Side-chain replacements in a minibinder against an archaeal nuclease domain

The starting design was a helical minibinder of 92 residues, modelled against an archaeal Phage-Barnase-EndoU-ColicinE5/D-RelE like nuclease 3 domain-containing protein.

Target sequence: MDVIIFEVNDKTGRKIRLTKRAWTHIREEHPEIVDPEEIAKVLKMPNKILSSDRDDSVGWYFLYKKERKEYLKVSAKYLNGEGFIITAHHTTKLQ

Starting binder sequence: LYEAVVGLVRDIVRQVMIELGEPVEPGFLSLLTSEYYLLFGDAAAEVVEAEGILPEEVNIARALSVPRLREVYEEIRSAVVAHLERLQRKRQ

This is the structural model for those sequences.
């Protein structure tokens, strides 16, 4: 079992976890994301929640970051009413 | 080691996408790669280290030639195939 960095209820009440493995992956691919609490905020208070159009078991959460003029996008895989974070990155697109 | 293993997973995902006729779009490739790296990356990394495989030698051809790494390759490939077939069936 992987170490859990955090587990939070998203805006809709779904329990979403960030594992150490996922956090390591995010840090390696997107080193500007330094604080896992920023990811938790996106899950709790997103501007928008969308489903991936190619995979409806994947949810996208967006929170606008004024200092960057971009959204922080968090991608989560849903499983049995819960979810785990796959990745996160900044983007200007709500898609 | 991280980069080599992520690269191997990406190559496998790309291979399966091509085989199944799934458009290889960068975003979707990246998303699937991340998902399967989270599921299988530790197993792959353990084998790469145990077999003494140099990071620059980590690729599908090497995986097919090293029995323990081939096992991980087959697990990843099978999982990605099942995943993409399920999605393609839903679109029909």
């Amino acid at each position: 079992m992987d170490v859990i960095i955090f587990e939070v209820n998203d805006k809709t009440g779904r329990k979403i976890r960030l594992t150490k493995r996922a956090w390591t992956h995010i840090r390696e691919e997107h080193p500007e994301i330094v604080d896992p609490e920023e990811i938790a905020k996106v899950l709790k208070m997103p501007n928008k929640i969308l489903s991936s159009d190619r995979d409806d078991s994947v949810g996208w959460y967006f929170l606008y970051k004024k200092e960057r003029k971009e959204y922080l996008k968090v991608s989560a895989k849903y499983l049995n009413g819960e979810g785990f974070i796959i990745t996160a990155h900044h983007t200007t697109k709500l898609q | 080691l991280y980069e080599a293993v992520v690269g191997l997973v990406r190559d496998i995902v790309r291979q399966v996408m091509i085989e199944l006729g799934e458009p290889v779009e960068p975003g979707f490739l990246s998303l699937l790669t991340s998902e399967y790296y989270l599921l299988f990356g530790d197993a792959a990394a353990e084998v790469v280290e145990a077999e003494g495989i140099l990071p620059e030698e980590v690729n599908i051809a090497r995986a097919l030639s090293v029995p323990r790494l081939r096992e991980v390759y087959e697990e990843i490939r099978s999982a990605v195939v099942a995943h993409l077939e399920r999605l393609q069936r839903k679109r029909q």

All structures and binding outcomes here were computed, and experiments might show otherwise.

The binder's helix 2 lay across the target, with L31 against strand residues V58 and I86, S34 and Y37 against helical H25, and L38 against R21, A22, F84 and I86. From the same helix, E35 and D42 formed salt bridges with target K77 and R21, respectively. Binder Y2, in helix 1, reached target H25, E28 and E29. Binder E22, P23, E25, F28 and R91 gathered around the target's loop residue R54, while H83, L87 and K90 in helix 4 met the neighbouring D55 and D56.

Each variant was made from the baseline, meaning the best design up to that point, and all replacements were in the binder.

1. Y37F removed the hydroxyl from a helix 2 tyrosine that rested against target H25. The variant was predicted to be a better binder than the baseline, and the replacement was kept. F37 still lay against H25, which binder L38 now also touched, while binder E25 lost its salt bridge to target R54. The ring alone was apparently enough for the contact with the histidine.

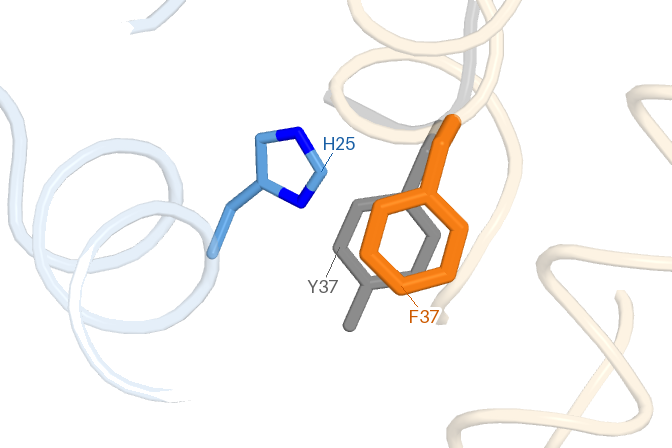
Y37F beside target H25, with the old side chain in gray, the new one in orange and the target residue in blue. These views use one predicted model apiece and draw its polar contacts as dashes; the discussion ignores those that don't recur across predictions.

2. S34D put a carboxylate in place of the helix 2 serine that touched and hydrogen-bonded to target H25. Carrying it, the binder was expected to be much weaker than the baseline, and serine stayed. No reliable placement on the target emerged. In this sequence background, the site may have been unable to accommodate the added size and charge.

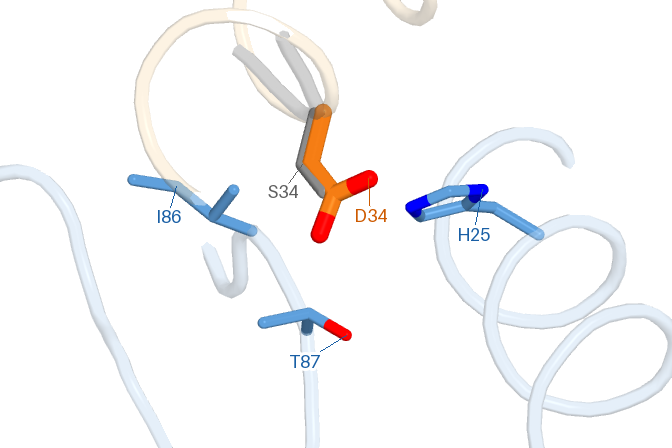
S34D, overlaid on the earlier design's pose, with target H25, I86 and T87.

3. L31A shortened a helix 2 leucine that touched target V58, and K90L removed a helix 4 lysine paired with target D56. The prediction was a large regression from the baseline, so neither was kept. The complex could not be modelled with confidence. Lost nonpolar contact and a lost salt bridge were both plausible causes, but their effects could not be separated.

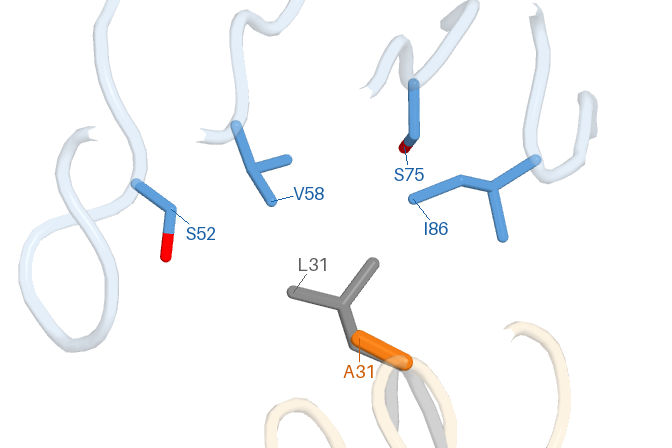
L31A, superimposed on the earlier pose, among target S52, V58, S75 and I86.

4. E25Y, E35N and D42S replaced three acidic residues. Loop residue E25 had only grazed target R54, whereas E35 and D42 had formed salt bridges with target K77 and R21. Together the replacements yielded a far looser binder in the prediction and were discarded. No dependable binding arrangement was found, possibly because helix 2 had lost its charge pairing with the target's basic side chains.

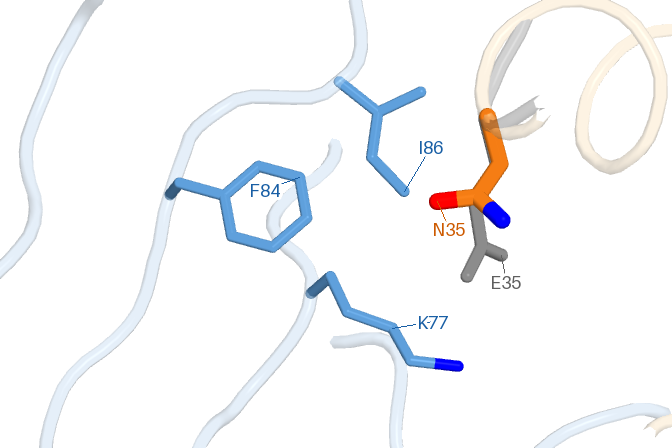
E35N, laid onto the earlier pose, near target K77, F84 and I86.

5. Y2H replaced a tyrosine that hydrogen-bonded to target H25 and E29, and L31Q replaced the leucine against target V58. Predicted affinity was higher than the baseline's, and both were carried forward. Binder H2 lay against target E28 and E29 and kept the hydrogen bond to E29. Binder Q31 preserved the V58 contact and added hydrogen bonds to target S52 and W60. Glutamine may suit this partly polar patch by offering an amide on a short nonpolar stem, although neither replacement was tested alone.

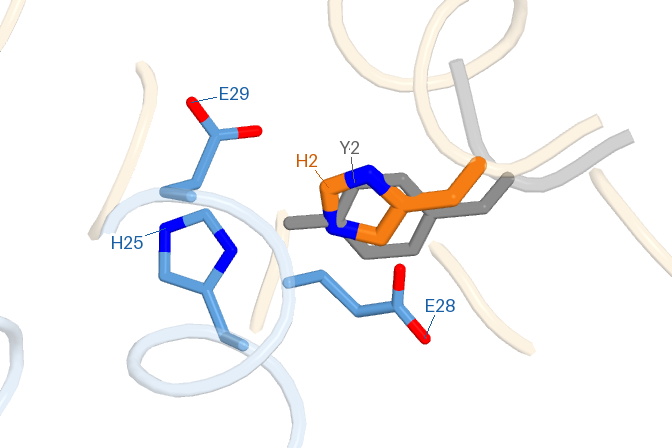
Y2H with target H25, E28 and E29.

6. L39N placed a polar amide at a helix 2 position that had no lasting contact with the target. The variant was predicted to be on par with the baseline, which kept its leucine. Asparagine made no persistent contact either, which probably explained the indifference.

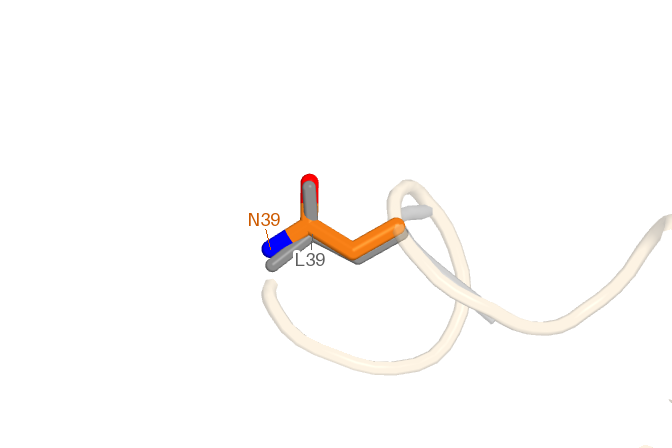
L39N, with no target residue near enough to be drawn.

7. F28Y added a hydroxyl to the ring lying against target R54, and S34A removed the hydroxyl of a serine that bonded to target H25 and touched T87. With both, the binder was expected to be much weaker than the baseline, and the pair was dropped. Y28 still met R54, but A34 only brushed target H25, I86 and T87. Binder Q31 lost its hydrogen bond to target S52, while binder E25 regained its salt bridge with R54. The missing hydrogen bonds were a plausible cause, though Y28 may have contributed.

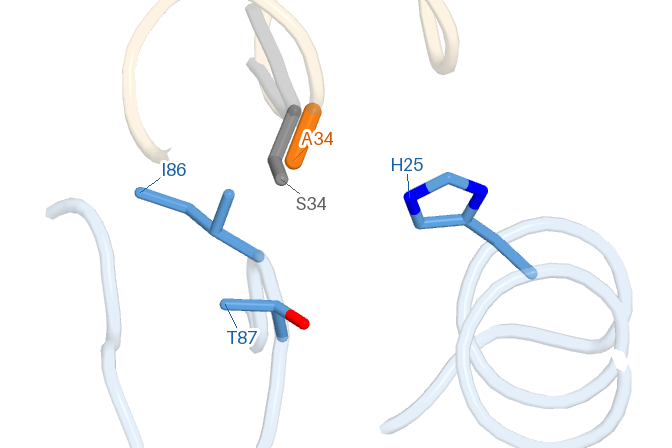
S34A beside target H25, I86 and T87.

8. E25R reversed a charge touching target R54, F37S removed the ring against target H25, and L38Y enlarged a leucine nestled among target A22, H25 and I86. The computed result was a steep regression, and the baseline stood. The variant had no trustworthy position on the target. Repulsion from R54, lost cover over H25 and crowding at binder position 38 could each have played a part.

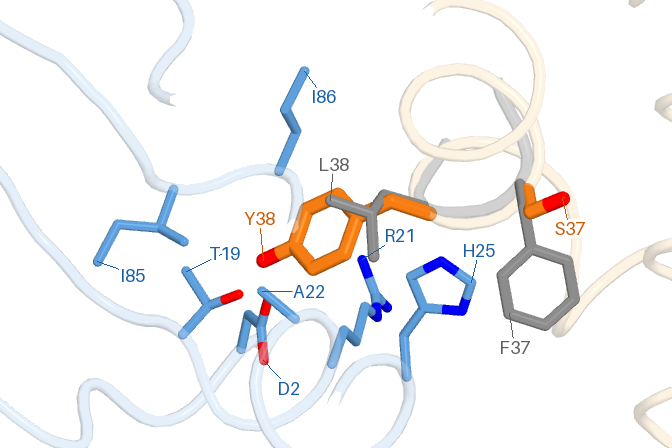
L38Y and F37S, overlaid on the earlier pose, with target residues including R21, A22, H25 and I86.

9. P23D, S34W and R91E came together. P23 had made a backbone hydrogen bond to target R54, R91 had bonded to that residue's backbone, and S34 had met target H25 and T87. The set yielded a much looser predicted binder and was not retained. Its placement was too uncertain for contacts to be read. Tryptophan may have been too bulky for the serine's site, and the other replacements may have disturbed the arrangement around R54.

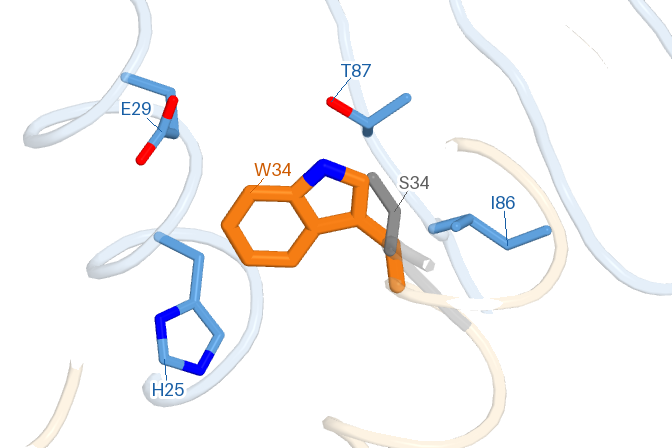
S34W among target H25, E29, I86 and T87.

10. E22M exchanged the loop glutamate that formed a salt bridge with target R54 for an uncharged side chain. Computed affinity was far lower than the baseline's, so glutamate stayed. No convincing complex was obtained. As the only replacement, E22M suggested that this charge pair was an important anchor.

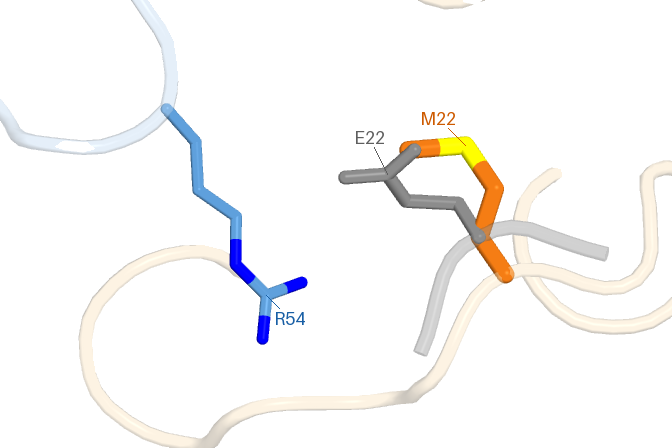
E22M, superimposed on the earlier pose, beside target R54.

11. E3R reversed the charge of a helix 1 residue with no regular target contact. It seemed to enhance predicted affinity and became part of the baseline. R3 only just reached target E28, so direct contact explained little. A positive charge in place of a negative one may have better complemented the target's acidic E28 and E29.

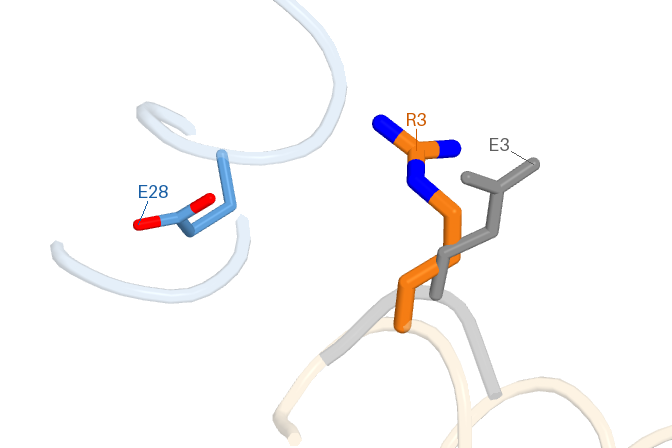
E3R near target E28.

12. E22K put a positive charge where glutamate had paired with target R54. The variant was predicted to be a far poorer binder than the baseline and was set aside. K22 made only glancing contact with R54, and the salt bridge was gone. Since neutral methionine had also fared badly, loss of the carboxylate was the simplest shared explanation.

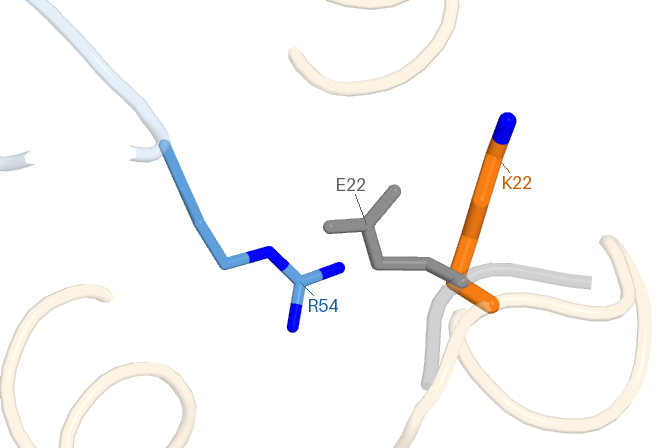
E22K beside target R54.

13. E35W replaced a helix 2 glutamate that formed a salt bridge with target K77 but also sat near the like-charged target D55. Carrying tryptophan, the binder was expected to be much weaker than the baseline, and E35 was retained. W35 lay against target K77, L79 and I86. The new nonpolar contacts and the relief from D55 apparently could not compensate for the salt bridge.

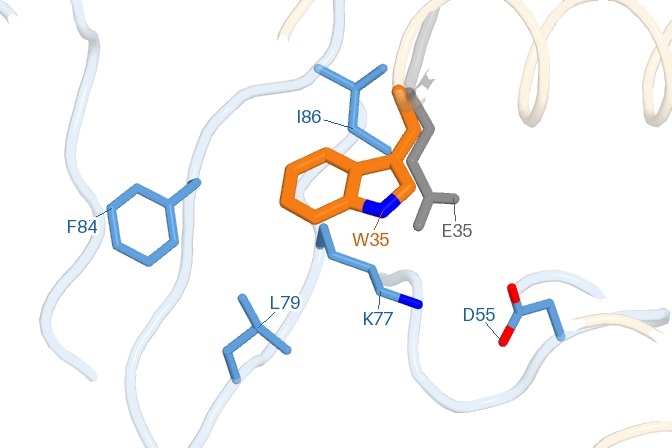
E35W with target D55, K77, L79, F84 and I86.

14. L87H and R91N altered helix 4, where the leucine rested on target D55 and the arginine, in this baseline, lay near the like charge of target R54. The prediction showed a large regression, and neither was adopted. No well-defined binding position emerged, which left the cause unclear. Any benefit from removing the repulsion seemed to be outweighed, perhaps by a poorer fit against the target loop.

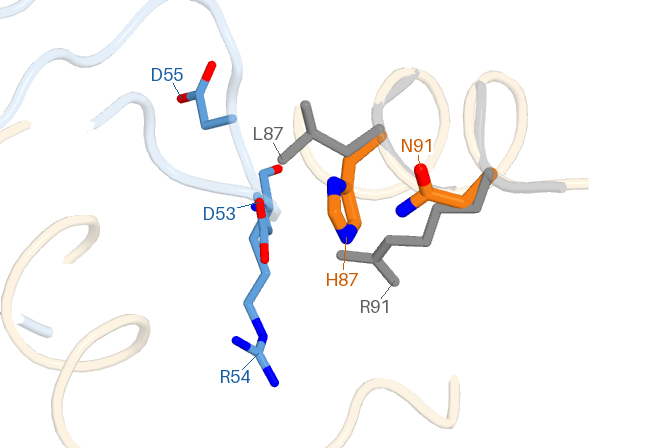
L87H and R91N alongside target D53, R54 and D55.

15. E71A trimmed a helix 4 glutamate that made no consistent contact with the target. It yielded a binder computed to be equivalent to the baseline and was not carried forward. A71 likewise stayed clear of the target, suggesting that this charge mattered little to the interface.

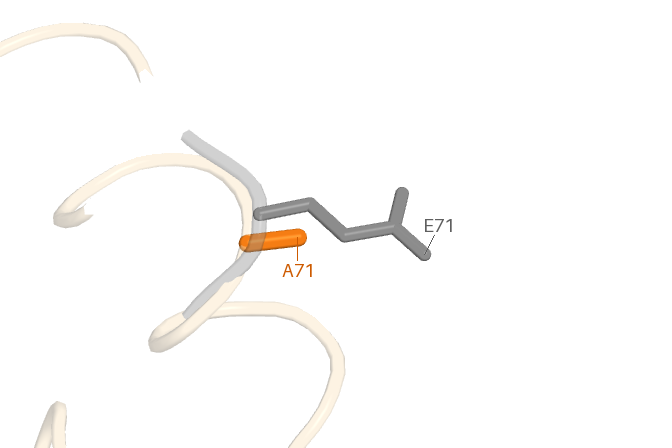
E71A, with no target residue within drawing distance.

16. E25I, H83I and R91Q changed residues facing the target loop, where E25 grazed R54, H83 hydrogen-bonded to D55, and R91 sat near R54's charge. Predicted affinity was far lower than that of the baseline, which remained in place. Neither isoleucine held a target contact, Q91 scarcely reached R54, and binder P23 lost its backbone hydrogen bond to R54. The polar network around the loop had probably weakened, though no single replacement could be blamed.

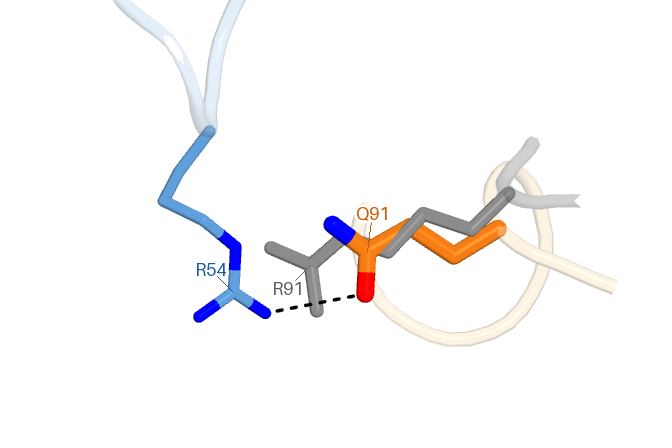
R91Q near target R54.

17. S34D replaced the serine that bonded to target H25 and touched T87, while I76T and V81R changed helix 4 residues without sustained target contacts. The combination seemed to enhance predicted affinity, and all three were kept. D34 preserved the H25 hydrogen bond and lay against both I86 and T87 of the target, whereas T76 and R81 stayed outside the interface. S34D alone had done very poorly in variant 2, so its effect probably depended on the accompanying replacements or on those adopted in between. The contacts did not reveal which.

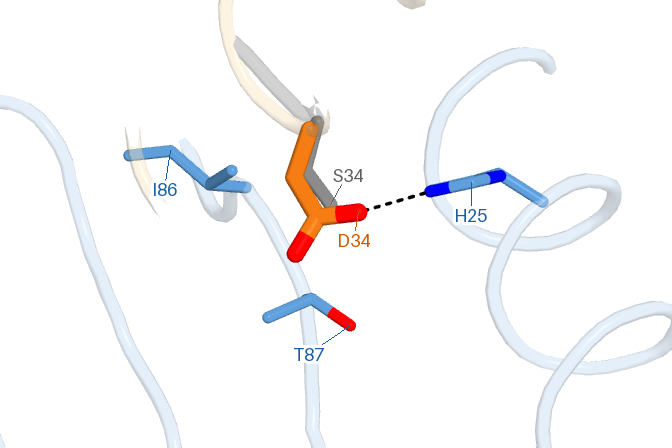
S34D with target H25, I86 and T87.

The best design overall was variant 17, which carried Y2H, E3R, L31Q, S34D, Y37F, I76T and V81R and was predicted to bind far better than the starting design.

Final binder sequence: LHRAVVGLVRDIVRQVMIELGEPVEPGFLSQLTDEYFLLFGDAAAEVVEAEGILPEEVNIARALSVPRLREVYEETRSAVRAHLERLQRKRQ

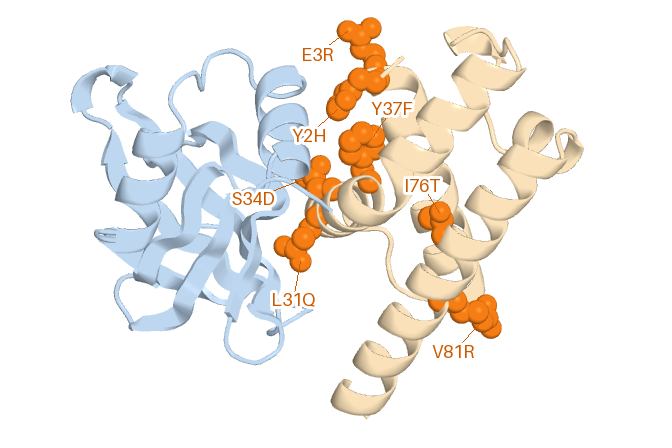
The whole final complex, with the target in pale blue, the binder in pale orange and the side chains that differ from the start as orange spheres.

For this target, the predictions favored a binder that met its basic residues with acidic ones. The clearest cases were binder E22 opposite target R54 and binder E35 opposite target K77, each supported by single replacements. Binder D42 paired with target R21, and binder P23, F28, H83, L87, K90 and R91 lined the target loop from R54 to D56. These were changed only in combinations, all of which fared badly, so their individual importance remained uncertain.

Around target H25 and the nearby strands, the predictions favored phenylalanine at binder position 37, alongside leucine at 38 and a small hydrogen-bonding residue at 34, either serine or, in a suitable background, aspartate. They also favored glutamine at 31, reaching target S52 and W60, together with histidine at 2, and they preferred arginine to glutamate at 3, near target E28.

The changes to avoid, on these predictions, were removing the carboxylate at binder position 22 and trading the one at 35 for aromatic bulk. Less certainly, it was also unfavorable to put large rings at 34 or 38, or to strip polar contacts from the target loop. The replacements tried at binder positions 39 and 71, outside the interface, made little predicted difference.